Engineer: How does a nanobody grip a helical patch where small alanines and a leucine lie among long, charged side chains? That is the problem at this site on a BLUF protein (sensors of blue light using FAD) from Fulvimarina manganoxydans.

The target is: MRHICYTSYGKTIDLNVFYSIVDHANRKNAALGIGGEISFHDQSLTQILEGPEEALATLMDAIWRDERHDGIVVISDFSIETTHFRNFGMALVHPLDLARHSIAISAAHRQPRRDAEEARYVRALMRSMPRQGPHGFRHKTGA

The starting nanobody is: EVQLVESGGGLVQAGGSLRLSCVASGITLRGNLLAWYRQPPGNERDWVATIDGDKTFYADSVKGRFTVSRDNAKNTLYLQMNSLEPEDTATYYCWDVDDNIWGQGTLVTVSS

Analyst: All structures and binding outcomes here are computed predictions, not measurements. Numbering is sequential along each chain and follows no antibody scheme.

The site centers on target Ala30 and Ala31, flanked by Arg27, Lys28 and Leu32. Binder Tyr37 hydrogen-bonds to the backbone of the first alanine, and binder Trp47 and Thr50 to that of the second. Each round modifies the best design so far, called the reference.

Engineer: Does V97M/D98P gain or lose affinity compared with the starting reference?

Analyst: It loses a great deal of predicted affinity. In the binder's CDR3, Val97 rests against target Arg27 and Ala31 and hydrogen-bonds to that arginine through its backbone, while binder Asp98 only grazes it. The variant has no reliable pose. Proline may distort the loop, or methionine may crowd it.

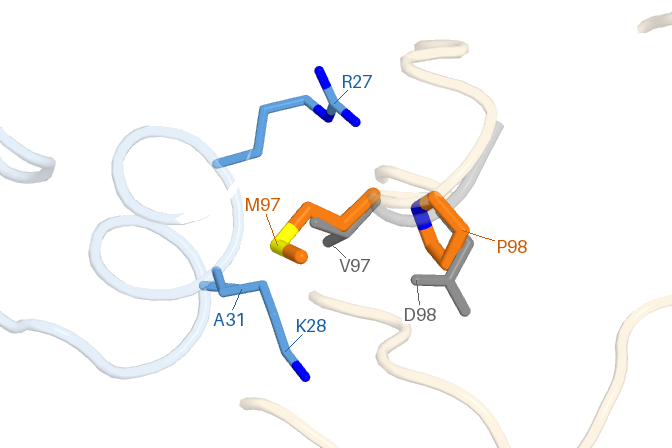
V97M/D98P is overlaid on the reference pose, with old side chains gray, new ones orange, and target Arg27, Lys28 and Ala31 blue. Dashes in these pictures mark polar contacts in a single prediction; the description keeps to bonds found in a majority of the models.

Engineer: What is the expected outcome of T50F/N100R?

Analyst: Probably much weaker binding. Phenylalanine lacks the hydroxyl that binder Thr50 can offer target Ala31, and replacing binder Asn100 puts a positive charge near target Arg27. Either could hurt, but the new contacts are uncertain.

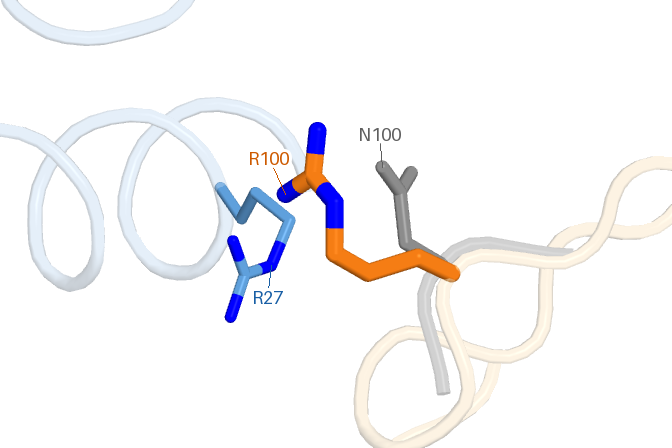
N100R is overlaid on the reference pose beside target Arg27.

Engineer: So if I introduce L33Y/N100D, does binding go down?

Analyst: Yes, predicted binding drops. Binder Leu33 lies against target Lys28 and Ala31, where tyrosine may fit less well. Aspartate near target Arg27 sounds attractive, but there is no dependable pose to show them pairing.

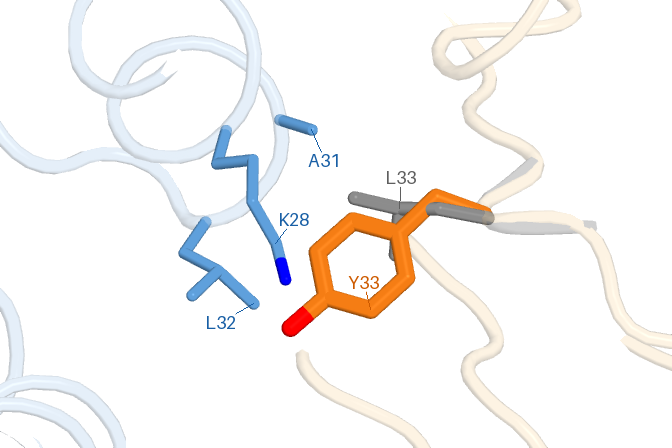
L33Y is overlaid on the reference pose near target Lys28, Ala31 and Leu32.

Engineer: Does K55M/F57I gain or lose affinity?

Analyst: It is predicted to lose heavily. In the binder's CDR2, Phe57 covers target Leu32 and Ala55, while Lys55 just brushes target Thr58. Isoleucine may not replace the ring's broad surface, though the variant cannot be placed with confidence.

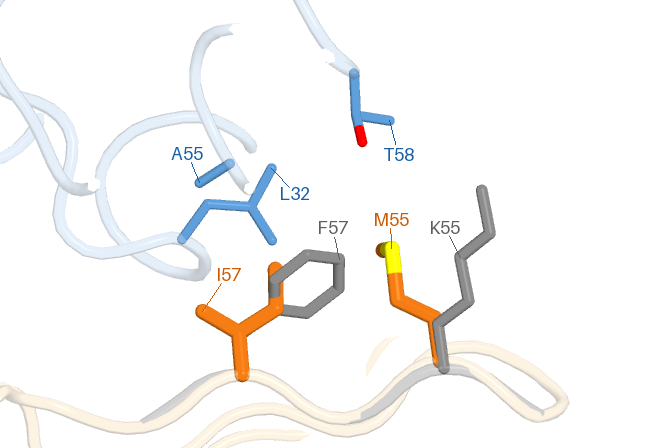
K55M/F57I is overlaid on the reference pose by target Leu32, Ala55 and Thr58.

Engineer: What should I expect from L33V/T50V?

Analyst: Binding is expected to fall sharply. Both original binder residues touch target Ala31. Valine shortens the leucine and removes threonine's hydroxyl, perhaps loosening that hold, and no clear pose emerges.

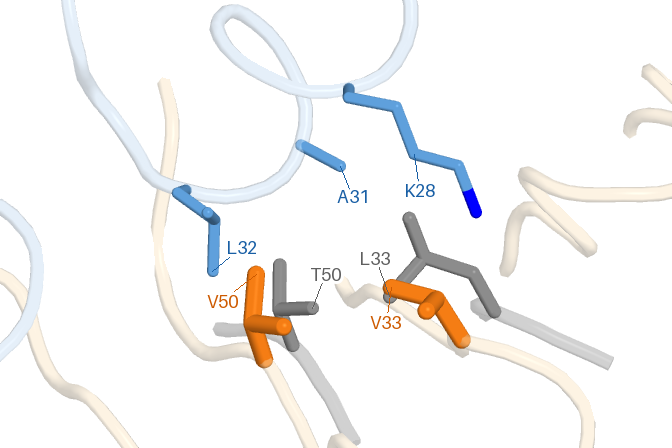
L33V/T50V is shown with target Lys28, Ala31 and Leu32.

Engineer: If I introduce L33W/T50Y, does binding go down?

Analyst: No, predicted binding goes up, and this becomes the reference. Binder Trp33 keeps leucine's contact with target Lys28 but not Ala31. Binder Tyr50 gives up threonine's hydrogen bond, yet covers target Leu32 as well as Ala31. Broader nonpolar contact may outweigh the lost bond, though neither substitution can be credited alone.

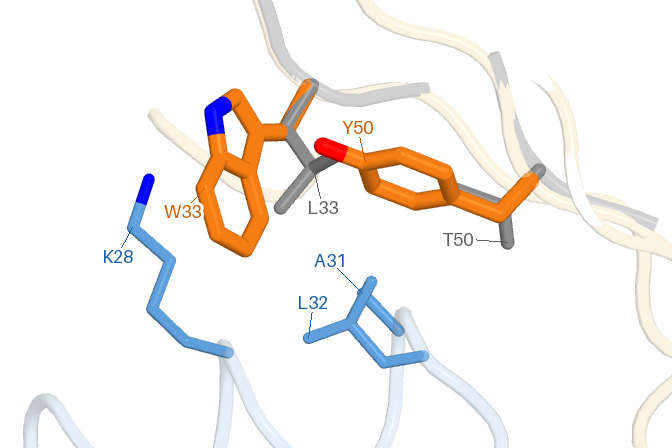
L33W/T50Y is shown near target Lys28, Ala31 and Leu32, with the old binder overlaid on the new pose.

Engineer: Does W33Y/K55I gain or lose against that reference?

Analyst: It loses substantial modelled affinity. Binder Tyr33 still meets target Lys28, with a smaller ring. Binder Lys55 leans on target Thr58 in the reference, a contact isoleucine fails to keep. A new contact between binder Ala35 and target Ala31 apparently cannot compensate.

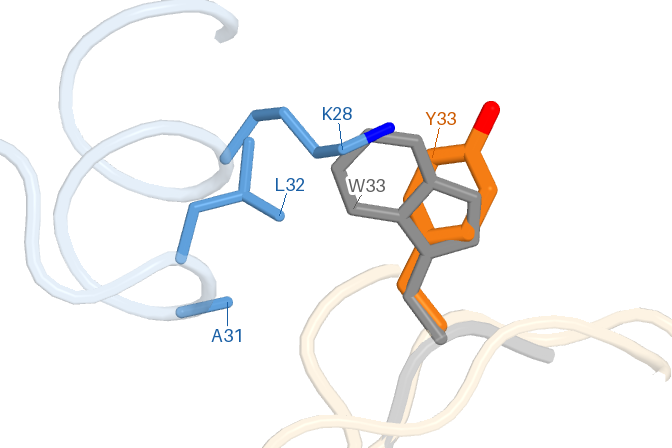
W33Y is shown with target Lys28, Ala31 and Leu32.

Engineer: What is the expected outcome of A35Y/N100A?

Analyst: Probably greatly diminished binding. Binder Ala35 only skims target Ala31, but there may be no room for a ring. Trimming binder Asn100 could also cost its contact with target Arg27. The pose is too uncertain to tell.

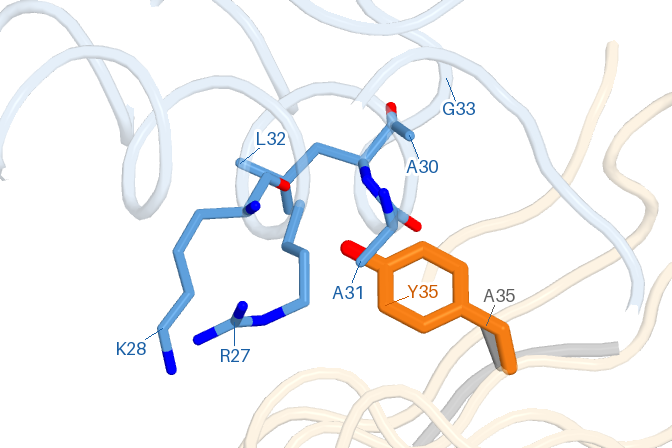
A35Y is overlaid on the reference pose near target Ala30, Ala31 and their neighbors.

Engineer: So with W95T/N100D, does binding go down?

Analyst: Yes, it drops steeply in the prediction. Binder Trp95 spans target Arg27, Ala30 and Ala31, and binder Asn100 touches the same arginine. Threonine is probably too small to cover that surface, although the new contacts are unresolved.

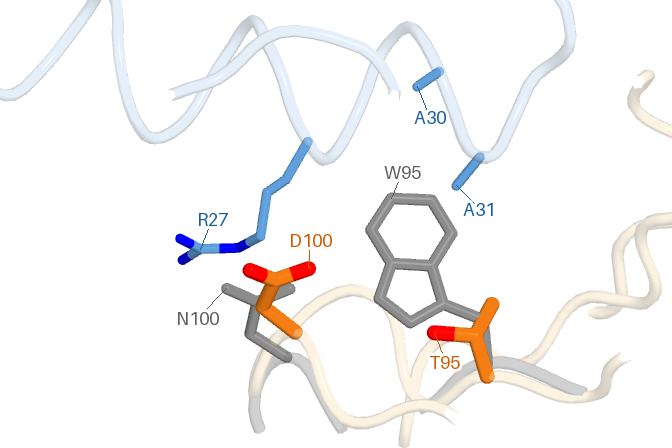
W95T/N100D is overlaid on the reference pose by target Arg27, Ala30 and Ala31.

Engineer: Does F57G/V97Y gain or lose affinity?

Analyst: It loses predicted affinity. Glycine gives up binder Phe57's contacts with target Leu32, Glu54, Ala55 and Thr58. The binder docks differently, with its Tyr97 against target Ile21, His24 and Arg68 instead of Arg27 and Ala31. The new contacts seem a poor trade for the old.

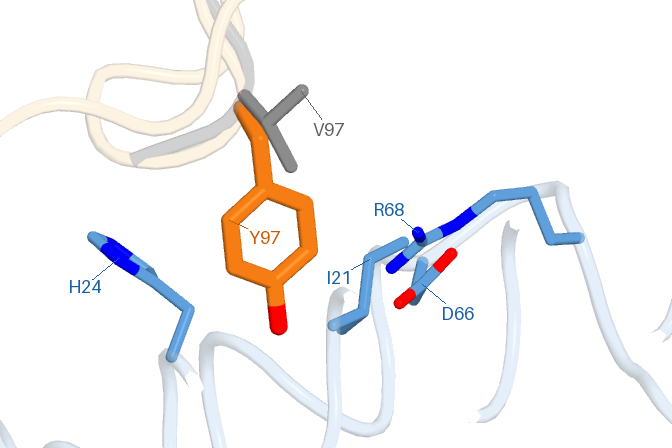
V97Y is shown near target Ile21, His24, Asp66 and Arg68, with the old binder overlaid on the new pose.

Engineer: What should I expect from A35L/N100R?

Analyst: Much weaker binding is predicted. Leucine may crowd target Ala31, which binder Ala35 scarcely reaches, and arginine may repel target Arg27 where asparagine sits against it. Without a trustworthy pose, both remain inferences.

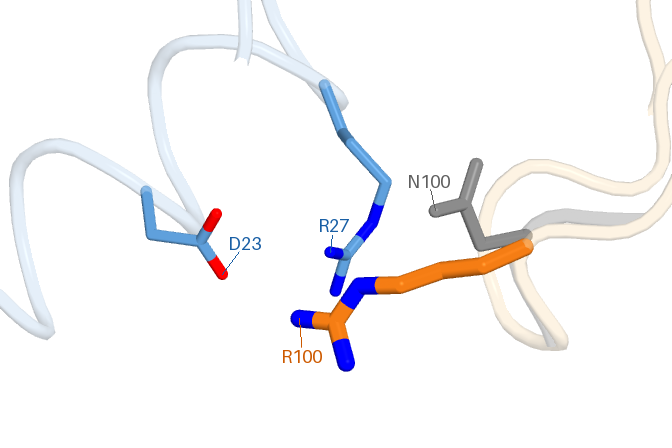
N100R is overlaid on the reference pose near target Asp23 and Arg27.

Engineer: If I introduce W33D/D52G, does binding go down?

Analyst: No, computed binding improves, and both substitutions join the reference. Where tryptophan simply lies against target Lys28, binder Asp33 forms a salt bridge with it. That pairing is a plausible cause. Binder position 52 makes no lasting target contact before or after, but glycine could contribute through loop shape or charge removal.

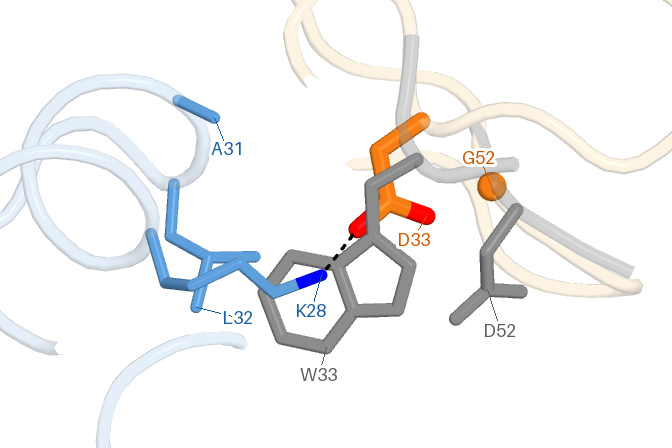
W33D/D52G is shown with target Lys28, Ala31 and Leu32.

Engineer: Does D33F/Y50T gain or lose against this reference?

Analyst: It is predicted to lose by a wide margin. Binder Phe33 touches target Lys28 without a salt bridge. Binder Thr50 regains its hydrogen bond to target Ala31 but misses Leu32. Elsewhere, binder Trp47 gains packing against target Ala31, while binder Lys63 loses a salt bridge to target Glu54, so several losses may add up.

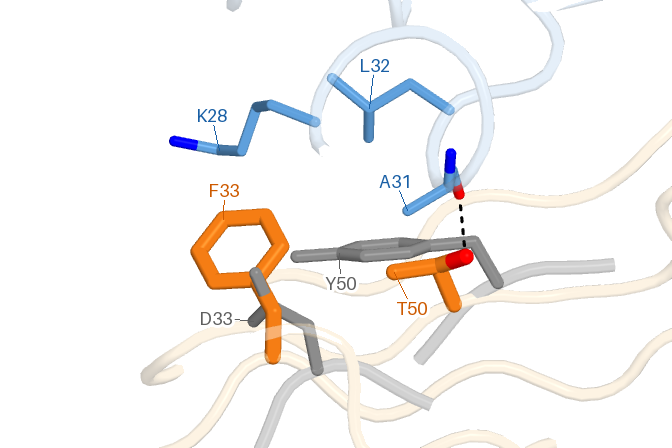
D33F/Y50T is shown with target Lys28, Ala31 and Leu32.

Engineer: What is the expected outcome of G31N/Y50T?

Analyst: Probably far weaker binding. Neither glycine nor asparagine at binder position 31 holds a target contact, which points toward Y50T, though an indirect loop effect is possible. Covering target Leu32 appears to be worth more than threonine's restored hydrogen bond.

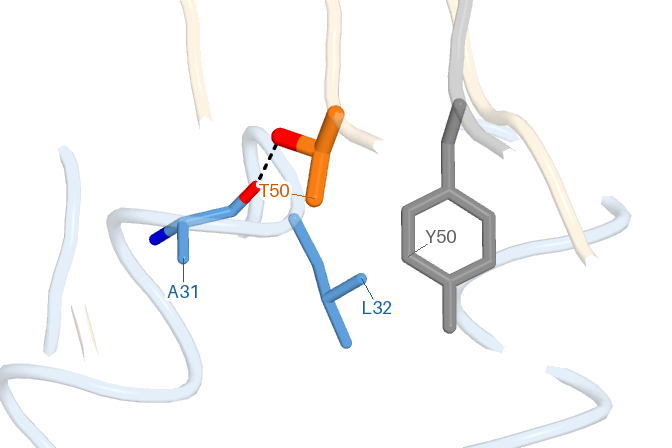
Y50T is shown with target Ala31 and Leu32.

Engineer: So with V97G/D98G, does binding go down?

Analyst: Yes, modelled binding drops sharply. Binder Val97's packing against target Arg27 and Ala31 dwindles to a faint touch on the arginine, and the pose shifts. Binder Gly98 gains a backbone hydrogen bond to that arginine, and binder Asp33 and Ala35 settle against target Lys28 and Ala31, respectively. Lost valine packing and a floppier loop may outweigh these gains.

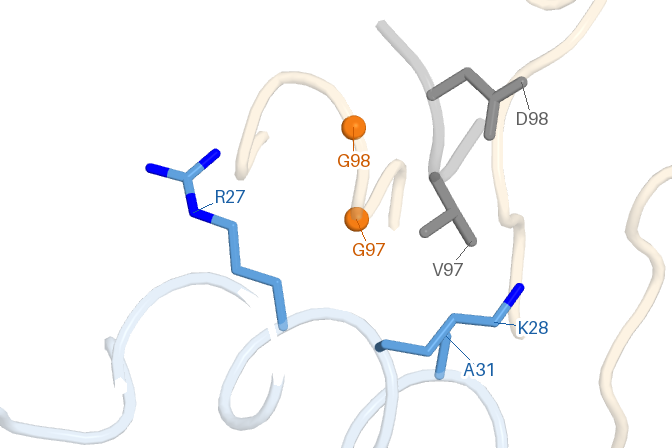
V97G/D98G is shown with target Arg27, Lys28 and Ala31.

Engineer: Does V97Q/N100E gain or lose affinity?

Analyst: It loses a lot of predicted affinity. Binder Val97 and Asn100 both lie against target Arg27, and longer polar replacements may fit poorly despite glutamate's complementary charge. No settled pose shows where they go.

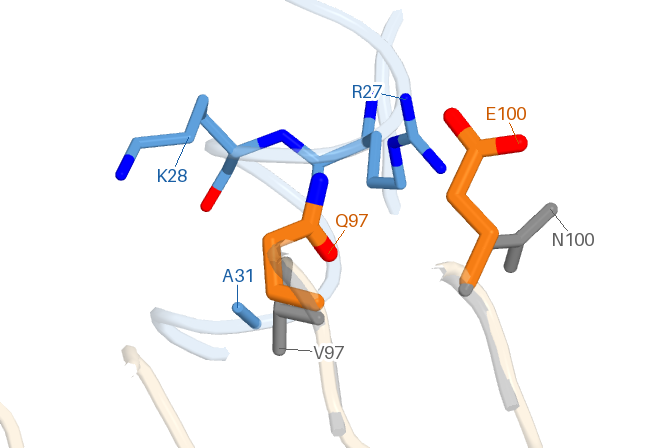
V97Q/N100E is overlaid on the reference pose by target Arg27, Lys28 and Ala31.

Engineer: Which design comes out best overall?

Analyst: The one carrying L33D/T50Y/D52G relative to the start. It is predicted to bind far better than the starting nanobody, with moderate confidence in its interface.

Its sequence is: EVQLVESGGGLVQAGGSLRLSCVASGITLRGNDLAWYRQPPGNERDWVAYIGGDKTFYADSVKGRFTVSRDNAKNTLYLQMNSLEPEDTATYYCWDVDDNIWGQGTLVTVSS

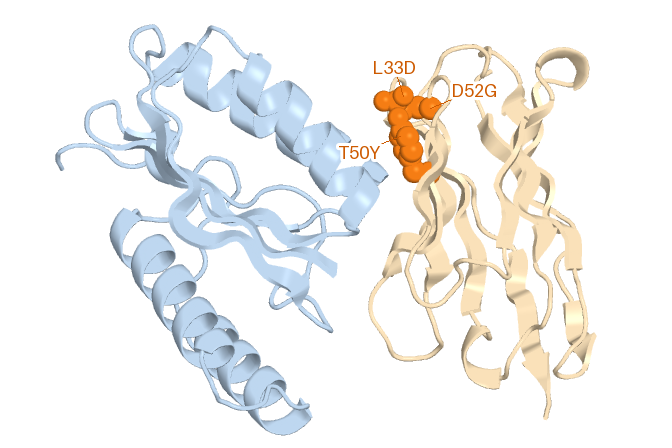
The whole final complex shows the target in pale blue and the binder in pale orange, with side chains that differ from the start as orange spheres.

Engineer: What does this target want from a binder?

Analyst: The predictions favor nonpolar cover over target Ala30, Ala31 and Leu32, with matched charges around it. On the binder, that means aromatic Tyr50, Phe57 and Trp95 and compact Val97. Binder Tyr37 and Trp47 add packing and hydrogen bonds to the target backbone, although neither is varied. At the rim, binder Asp33 pairs with target Lys28, binder Lys63 pairs with target Glu54, and binder Lys55 rests on target Thr58.

The predictions disfavor variants that enlarge binder Ala35, shrink its central aromatics, or put proline or glycines at its positions 97 and 98. Every variant replacing binder Asn100 also fares worse, even with an acid to match target Arg27. Because all substitutions come in pairs, these preferences for single positions remain inferences.